The target was a DUF1934 domain-containing protein.

Target sequence: MPGERPALIQVVSLQRDGRQEETALRRTYSGALRSLPQGPALAYTETDEQGADTRVLLAAEAEGIRLRREGLCSTDLLLAPGQERASAYETPYGAMELTVRTHEAVWLADGQSARVRLRYDVYVAGELLSQNEIRVACRAKP

Starting nanobody sequence: EVQLVESGGGVVQPGGSLRLSCVASRIIRRLYMIAWYRQTPGNQRDWLATIFHDDRTKYADSVKGRFTVSRDNAKNTVYLQMNSLRPEDTALYYCRDMLRQYWGQGTLVTVSS

All structures and binding outcomes described here were predicted by a model, and none was measured.

The first variant changed the binder's Arg96 to Lys, in CDR3 (residues are numbered sequentially along each chain). Placed in the starting design, the change seemed inconsequential for predicted binding. Arginine had only grazed the target's Asp48 and Leu72, and lysine, which carries the same charge on a slightly shorter side chain, made no lasting contact. There had apparently been little to lose, and the starting design remained the incumbent.

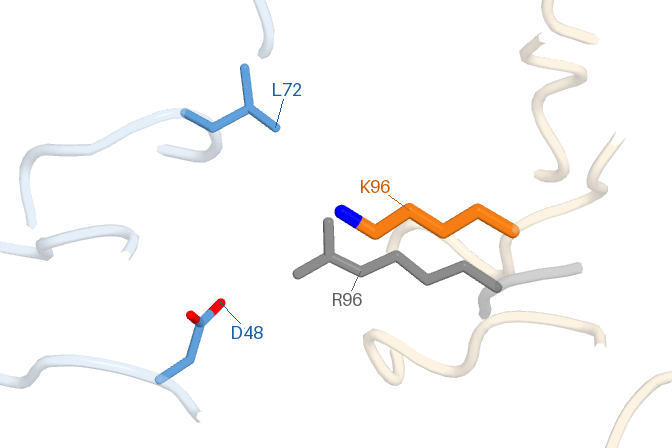
Arg96 to Lys, with the old side chain in gray, the new one in orange, and the target's Asp48 and Leu72 in blue. Here and below, any dashes link polar atoms that lie close in one sampled model; the text goes by what most predictions agree on, which may be fewer bonds.

A variant combined Ile27 to Leu in CDR1 with Leu99 to Glu in CDR3; predicted affinity fell far below the incumbent's, and the pair was discarded. Ile27 had merely brushed the target's Asp17, whereas Leu99 had nestled against its Tyr89, Met96 and Leu129. The model could not place the altered binder reliably. Burying a carboxylate in a hydrophobic patch is costly, which made Glu99 the likelier cause, although neither change was tested alone.

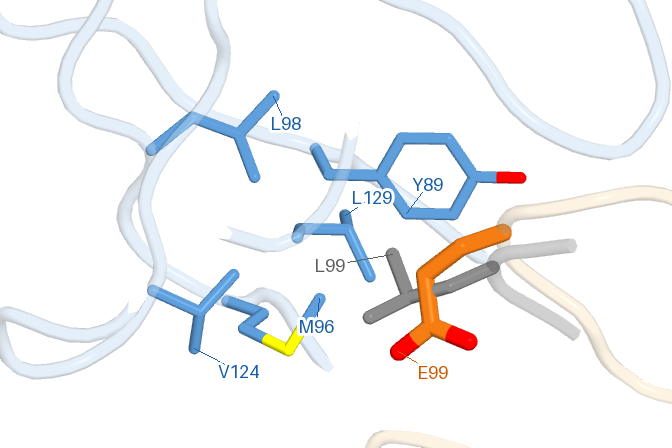
Leu99 to Glu, shown with the target's Tyr89, Met96, Leu98, Val124 and Leu129.

Computed against the target, Arg30 to Gln in CDR1 came out level with the incumbent and was not adopted. Both side chains made only glancing contact with the target's Glu127. Opposite charges might have been expected to matter, but in this design the pairing was probably too loose for a neutral amide to make a difference.

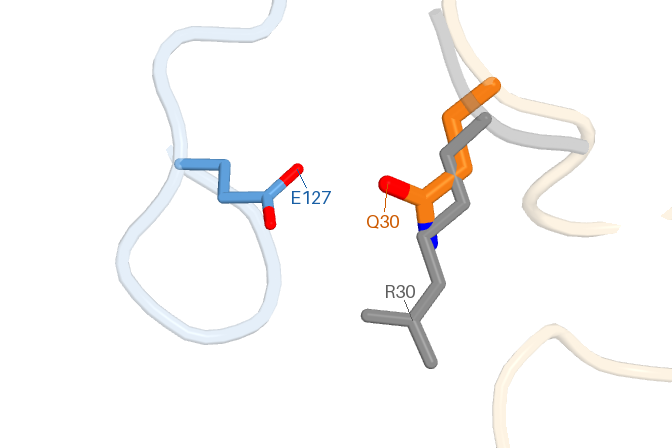
Arg30 to Gln, shown with the target's Glu127.

The model predicted that Phe52 to Ser in CDR2, together with Leu99 to Phe, weakened the interface, so the incumbent stayed. Phe52 had rested against the target's Tyr93, Gly94 and Met96, and the small, polar serine held none of these contacts. Phe99 kept the leucine's partners and also reached the target's Leu98 and Val122. Elsewhere, the binder's Arg29 and His53 gained contacts, while its Met33 came away from the target's Tyr89 and Thr91. Lost packing may have outweighed the gains, or the larger ring at position 99 may have fitted poorly.

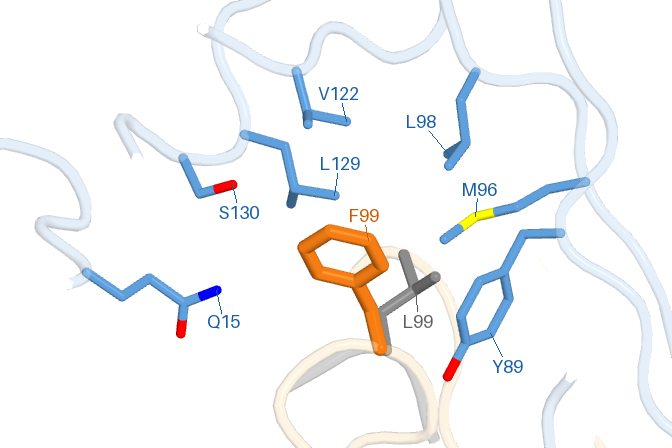
Leu99 to Phe, shown with target residues including Tyr89, Met96, Leu98, Val122 and Leu129.

Lys58 to Phe, when placed in the incumbent's CDR2, appeared to make no difference to modelled binding and was set aside. Lysine had lain against the target's Tyr93 and donated a hydrogen bond to the backbone of its Pro92. Phenylalanine gave up that bond but kept the contact with Tyr93, which the binder's Thr50 now also touched. Either the bond was worth little or the added packing made up for it.

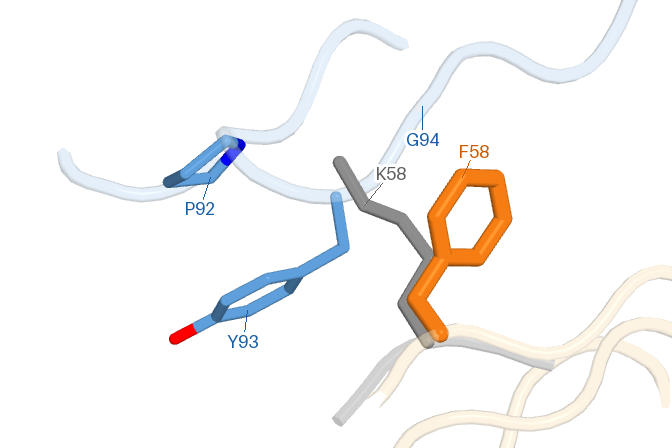
Lys58 to Phe, shown with the target's Pro92, Tyr93 and Gly94.

Another variant carried Tyr102 to His in CDR3; its predicted affinity matched that of the incumbent, which was retained. Neither ring made steady contact with the target, so the difference in size and polarity presumably had nothing to act upon.

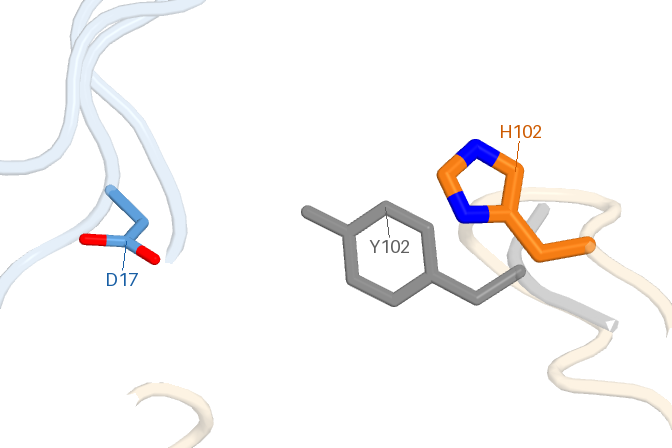
Tyr102 to His, shown with the target's Asp17.

The prediction for Phe52 to Met placed it alongside the incumbent, and it was not carried forward. Of the ring's target partners, Tyr93, Gly94 and Met96, methionine kept only Gly94. The binder's Met33 also reached Gly94 and its Thr50 formed a hydrogen bond to the backbone of Tyr93, while its Met98 lost touch with that tyrosine. A flexible nonpolar side chain, helped by adjusting neighbors, could apparently stand in for the aromatic ring.

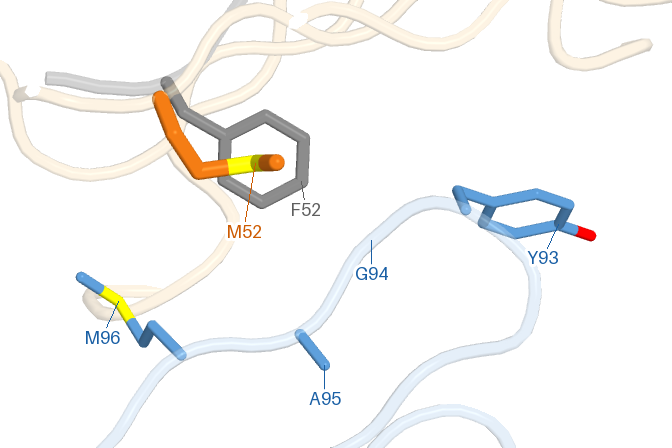
Phe52 to Met, shown with the target's Tyr93, Gly94, Ala95 and Met96.

According to the model, Gln101 to Pro in CDR3 weakened the interface, and the change was rejected. Glutamine had formed a hydrogen bond with the target's Tyr89, whereas proline found no stable partner. The missing bond was the simplest explanation. Proline also restricts the backbone and removes an amide hydrogen, however, so it may have disturbed the loop that presented the binder's Met98 and Leu99.

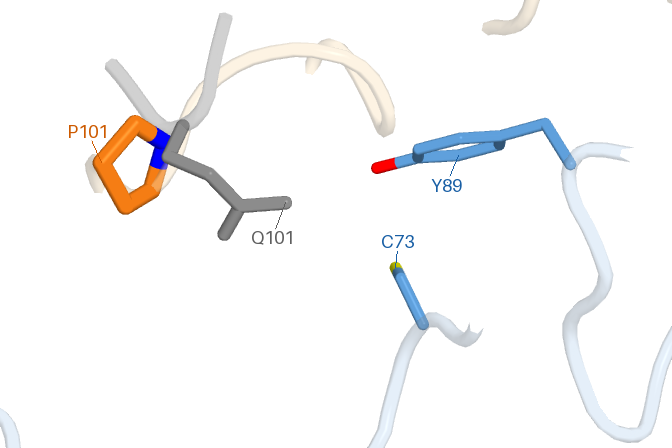
Gln101 to Pro, shown with the target's Cys73 and Tyr89.

Ile27 to Pro and Arg30 to Tyr, introduced together into CDR1, seemed highly unfavorable to predicted binding and were dropped. The original residues had only lightly touched the target's Asp17 and Glu127, respectively, yet the variant had no dependable bound arrangement. Such slight contacts did not explain so large a loss. A distorted loop was one possibility, caused by the rigid proline, the bulky tyrosine or both.

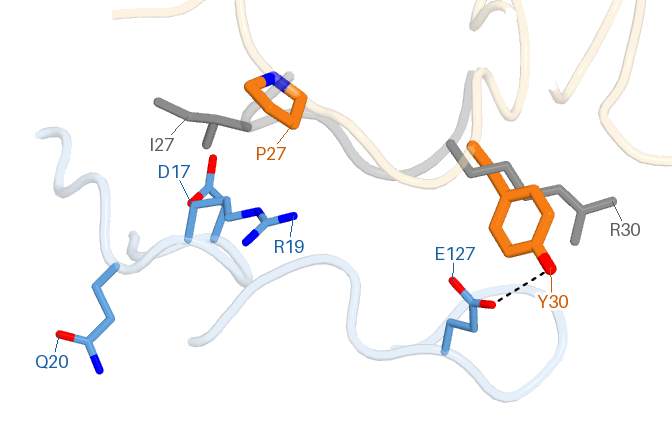
Ile27 to Pro and Arg30 to Tyr, shown with the target's Asp17, Arg19, Gln20 and Glu127.

With Lys58 to Ile on the binder, computed affinity was about that of the incumbent, which kept its place. Like phenylalanine before it, isoleucine lost the hydrogen bond to the target's Pro92 backbone and preserved the contact with Tyr93. Together these variants suggested that position 58 needed neither a charge nor a hydrogen bond donor, and that quite different hydrocarbon surfaces could lie against the tyrosine.

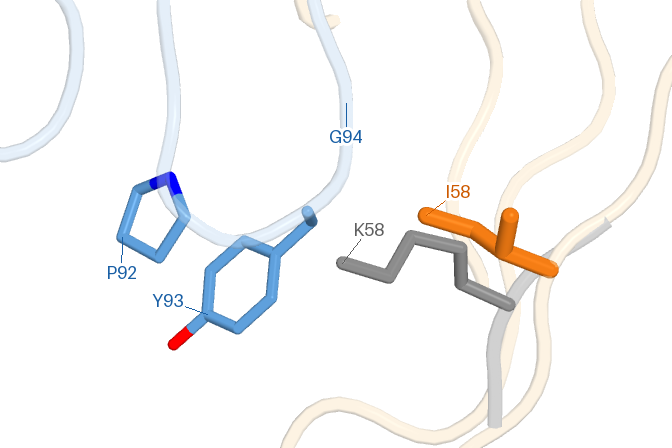
Lys58 to Ile, shown with the target's Pro92, Tyr93 and Gly94.

Modelling of Ile27 to Val put it level with the incumbent, and it was not taken up. The smaller branched side chain exchanged a faint contact with the target's Asp17 for packing against Glu21. A nonpolar group has little to offer either acidic residue, which may be why the exchange went unrewarded.

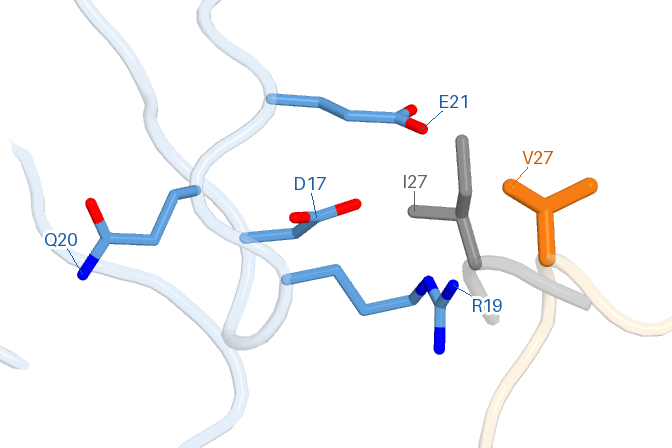
Ile27 to Val, shown with the target's Asp17, Arg19, Gln20 and Glu21.

The model indicated that Arg96 to Val with Leu99 to Phe greatly weakened the interface, and the incumbent stood. Arg96 had skimmed the target's Asp48 and Leu72, and Leu99 had occupied the patch formed by its Tyr89, Met96 and Leu129. No trustworthy placement emerged for the variant. Both variants containing Phe99 had fared poorly, which cast suspicion on extra bulk there, but each included a second change, and here the loss of a long, positive side chain could also have mattered.

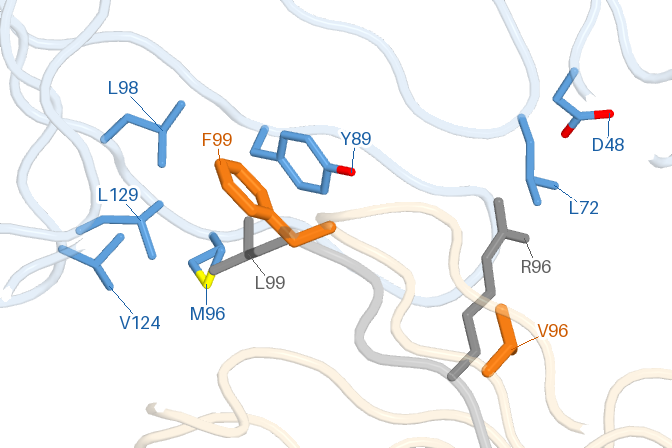
Leu99 to Phe and Arg96 to Val, shown with target residues including Asp48, Leu72, Tyr89, Met96 and Leu129.

Tyr32 to Leu, placed in the incumbent's CDR1, appeared favorable to predicted binding, and this variant became the incumbent. Tyrosine had lain against the target's Val124 and Leu129 and formed a hydrogen bond with Glu127, while leucine touched only Val124. The gains arose elsewhere: the binder's Tyr37 formed a hydrogen bond with the target's Tyr93, His53 met the target's Ala125, and Arg100 bonded to the backbone of the target's Leu129. The smaller side chain plausibly let the surrounding binder surface settle more closely, at the price of its own contacts.

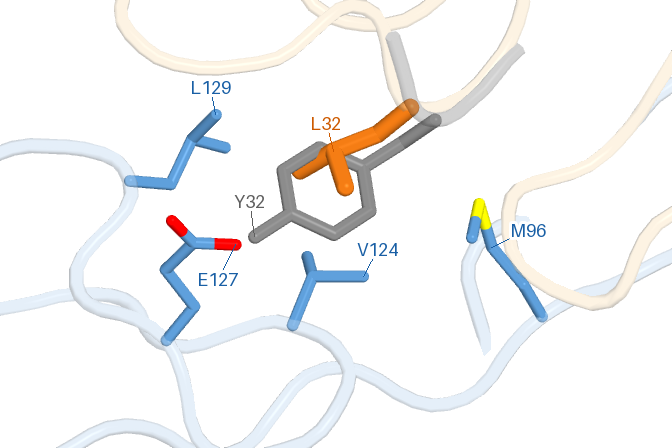
Tyr32 to Leu, shown with the target's Met96, Val124, Glu127 and Leu129.

The next variant added Arg29 to Ala and Met33 to Ile, both in CDR1; predicted affinity rose above the incumbent's, and both were carried forward with Leu32. Arg29, which in the starting design had sat close to the like charge of the target's Arg19, by now only grazed it, and alanine made no steady contact. Ile33 kept methionine's packing against the target's Tyr89 and Met96 but not Thr91.

Nearby, the binder's Leu31 gained the target's Val124 and Glu127, and His53 moved from Ala125 to Val124. The binder's Leu32 lost Val124, and Lys58 lost its bond to the target's Pro92. Relief of charge repulsion or a better fit of the branched isoleucine might have helped, but the variant could not separate the two.

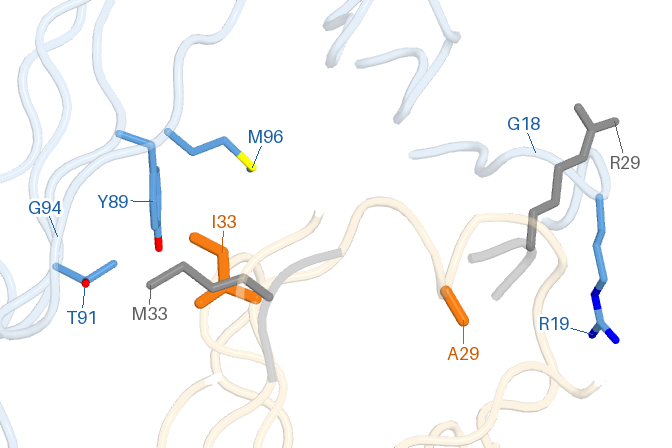
Met33 to Ile and Arg29 to Ala, shown with target residues including Arg19, Tyr89, Thr91 and Met96.

Evaluated against the target, Met98 to Leu in CDR3 was predicted to stand level with the new incumbent and was not kept. The side chain traded the target's Leu72 for Tyr93, while its backbone hydrogen bond to Tyr89 persisted. The binder's Trp103 picked up the target's Gln50, and Leu31 let go of the target's Val124. These gains and losses seemed to cancel.

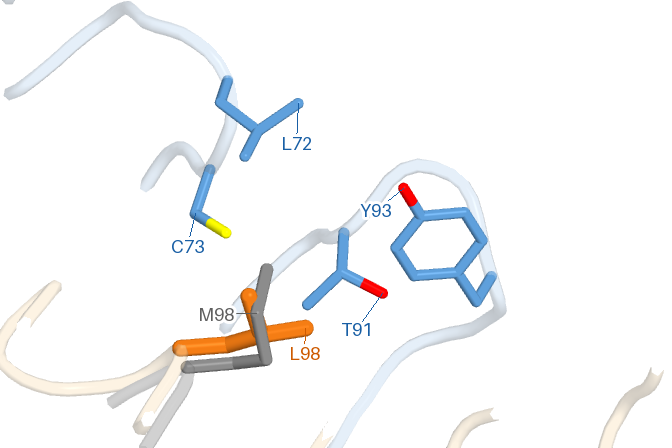
Met98 to Leu, shown with the target's Leu72, Cys73, Thr91 and Tyr93.

In the model, Ala29 to Arg with Leu99 to Val left the strength of the interface intact, and the incumbent was unchanged. The restored arginine formed a hydrogen bond to the backbone of the target's Leu128. Valine scarcely reached the target's Tyr89, Met96 and Leu129 and lacked leucine's backbone bond to Tyr89. The binder's Arg30 and Leu32 gained contacts around the target's Val124 as Leu31 withdrew, and Arg96 lost a salt bridge that it had by then formed with the target's Asp48. New CDR1 contacts may have offset the looser CDR3, and arginine at position 29 was evidently not always a liability.

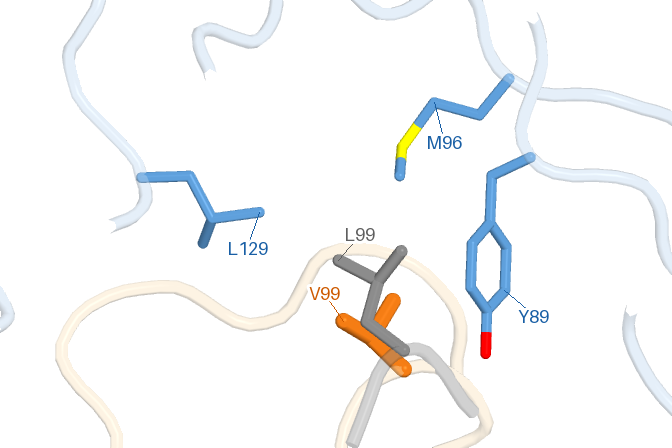
Leu99 to Val, shown with the target's Tyr89, Met96 and Leu129.

Arg26 to Tyr in CDR1 and Met98 to Ile, placed together in the incumbent, seemed strongly unfavorable to predicted binding and were discarded. Arg26 had formed salt bridges with the target's Asp17 and Glu21, and the uncharged tyrosine held no contact. Ile98 kept the backbone bond to the target's Tyr89 but lay against Thr91 and Tyr93 instead of Leu72. The whole binder shifted, its Leu32 meeting the target's Leu129 while Leu31 left Val124 and Glu127 and Arg96 parted from Asp48. Since leucine had been tolerated at position 98, the loss of Arg26 was the likelier cause, though isoleucine's different branching could have contributed.

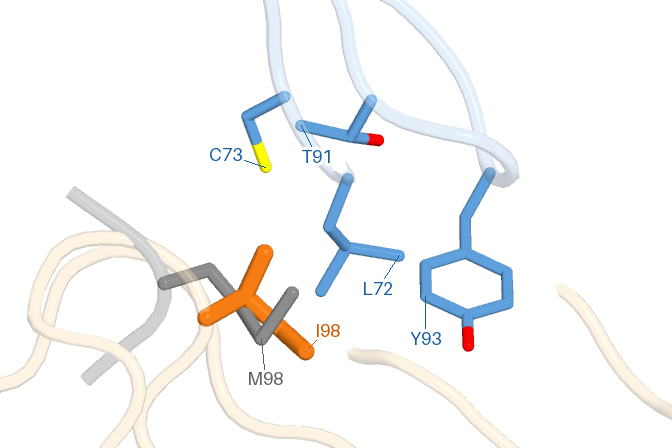
Met98 to Ile, shown with the target's Leu72, Cys73, Thr91 and Tyr93.

The best design overall therefore carried Arg29 to Ala, Tyr32 to Leu and Met33 to Ile. It was predicted to bind far better than the starting nanobody, although confidence in its modelled interface was only moderate.

Final sequence: EVQLVESGGGVVQPGGSLRLSCVASRIIARLLIIAWYRQTPGNQRDWLATIFHDDRTKYADSVKGRFTVSRDNAKNTVYLQMNSLRPEDTALYYCRDMLRQYWGQGTLVTVSS

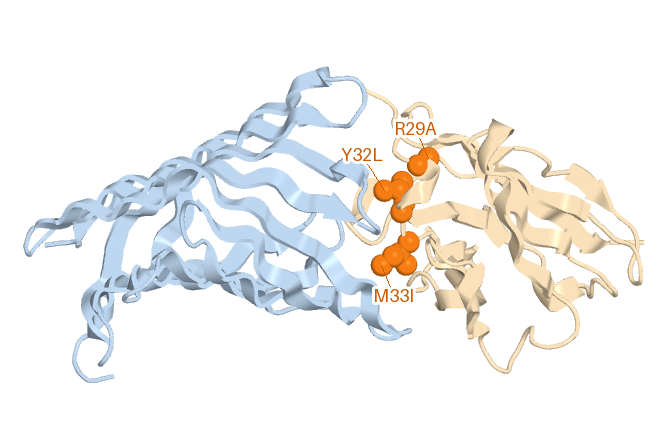
The whole final complex, with the target in pale blue, the binder in pale orange, and the side chains that differ from the start as orange spheres.

Against this target, the predictions favored a nonpolar center built largely from medium-sized side chains. The binder's Leu31, Ile33 and Leu99, with His53, covered the target's Tyr89, Met96, Val124 and Leu129, and leucine was preferred to tyrosine at position 32. The target's Tyr93 was surrounded by the binder's Trp47, Thr50, Phe52 and Lys58, with a hydrogen bond from Tyr37. This region was permissive, accepting methionine at position 52 and phenylalanine or isoleucine at 58. The backbone of binder residues 98 and 99 bonded to the target's Tyr89, and Arg100 bonded to the target's Gln15 and the backbone of Leu129.

Around that center, the favored design met acidic target residues with arginines: Arg26 at Asp17 and Glu21, Arg30 at Glu127, and Arg96 at Asp48, although conservative changes to the latter two had been neutral in the starting design. The predictions argued directly against proline at binder position 101. Less certainly, because the changes came in pairs, they argued against glutamate or phenylalanine at 99, serine at 52, valine at 96, proline at 27 with tyrosine at 30, and tyrosine at 26 with isoleucine at 98. Overall they favored snug aliphatic packing on the target's hydrophobic strands, with positive charge where it could reach a carboxylate.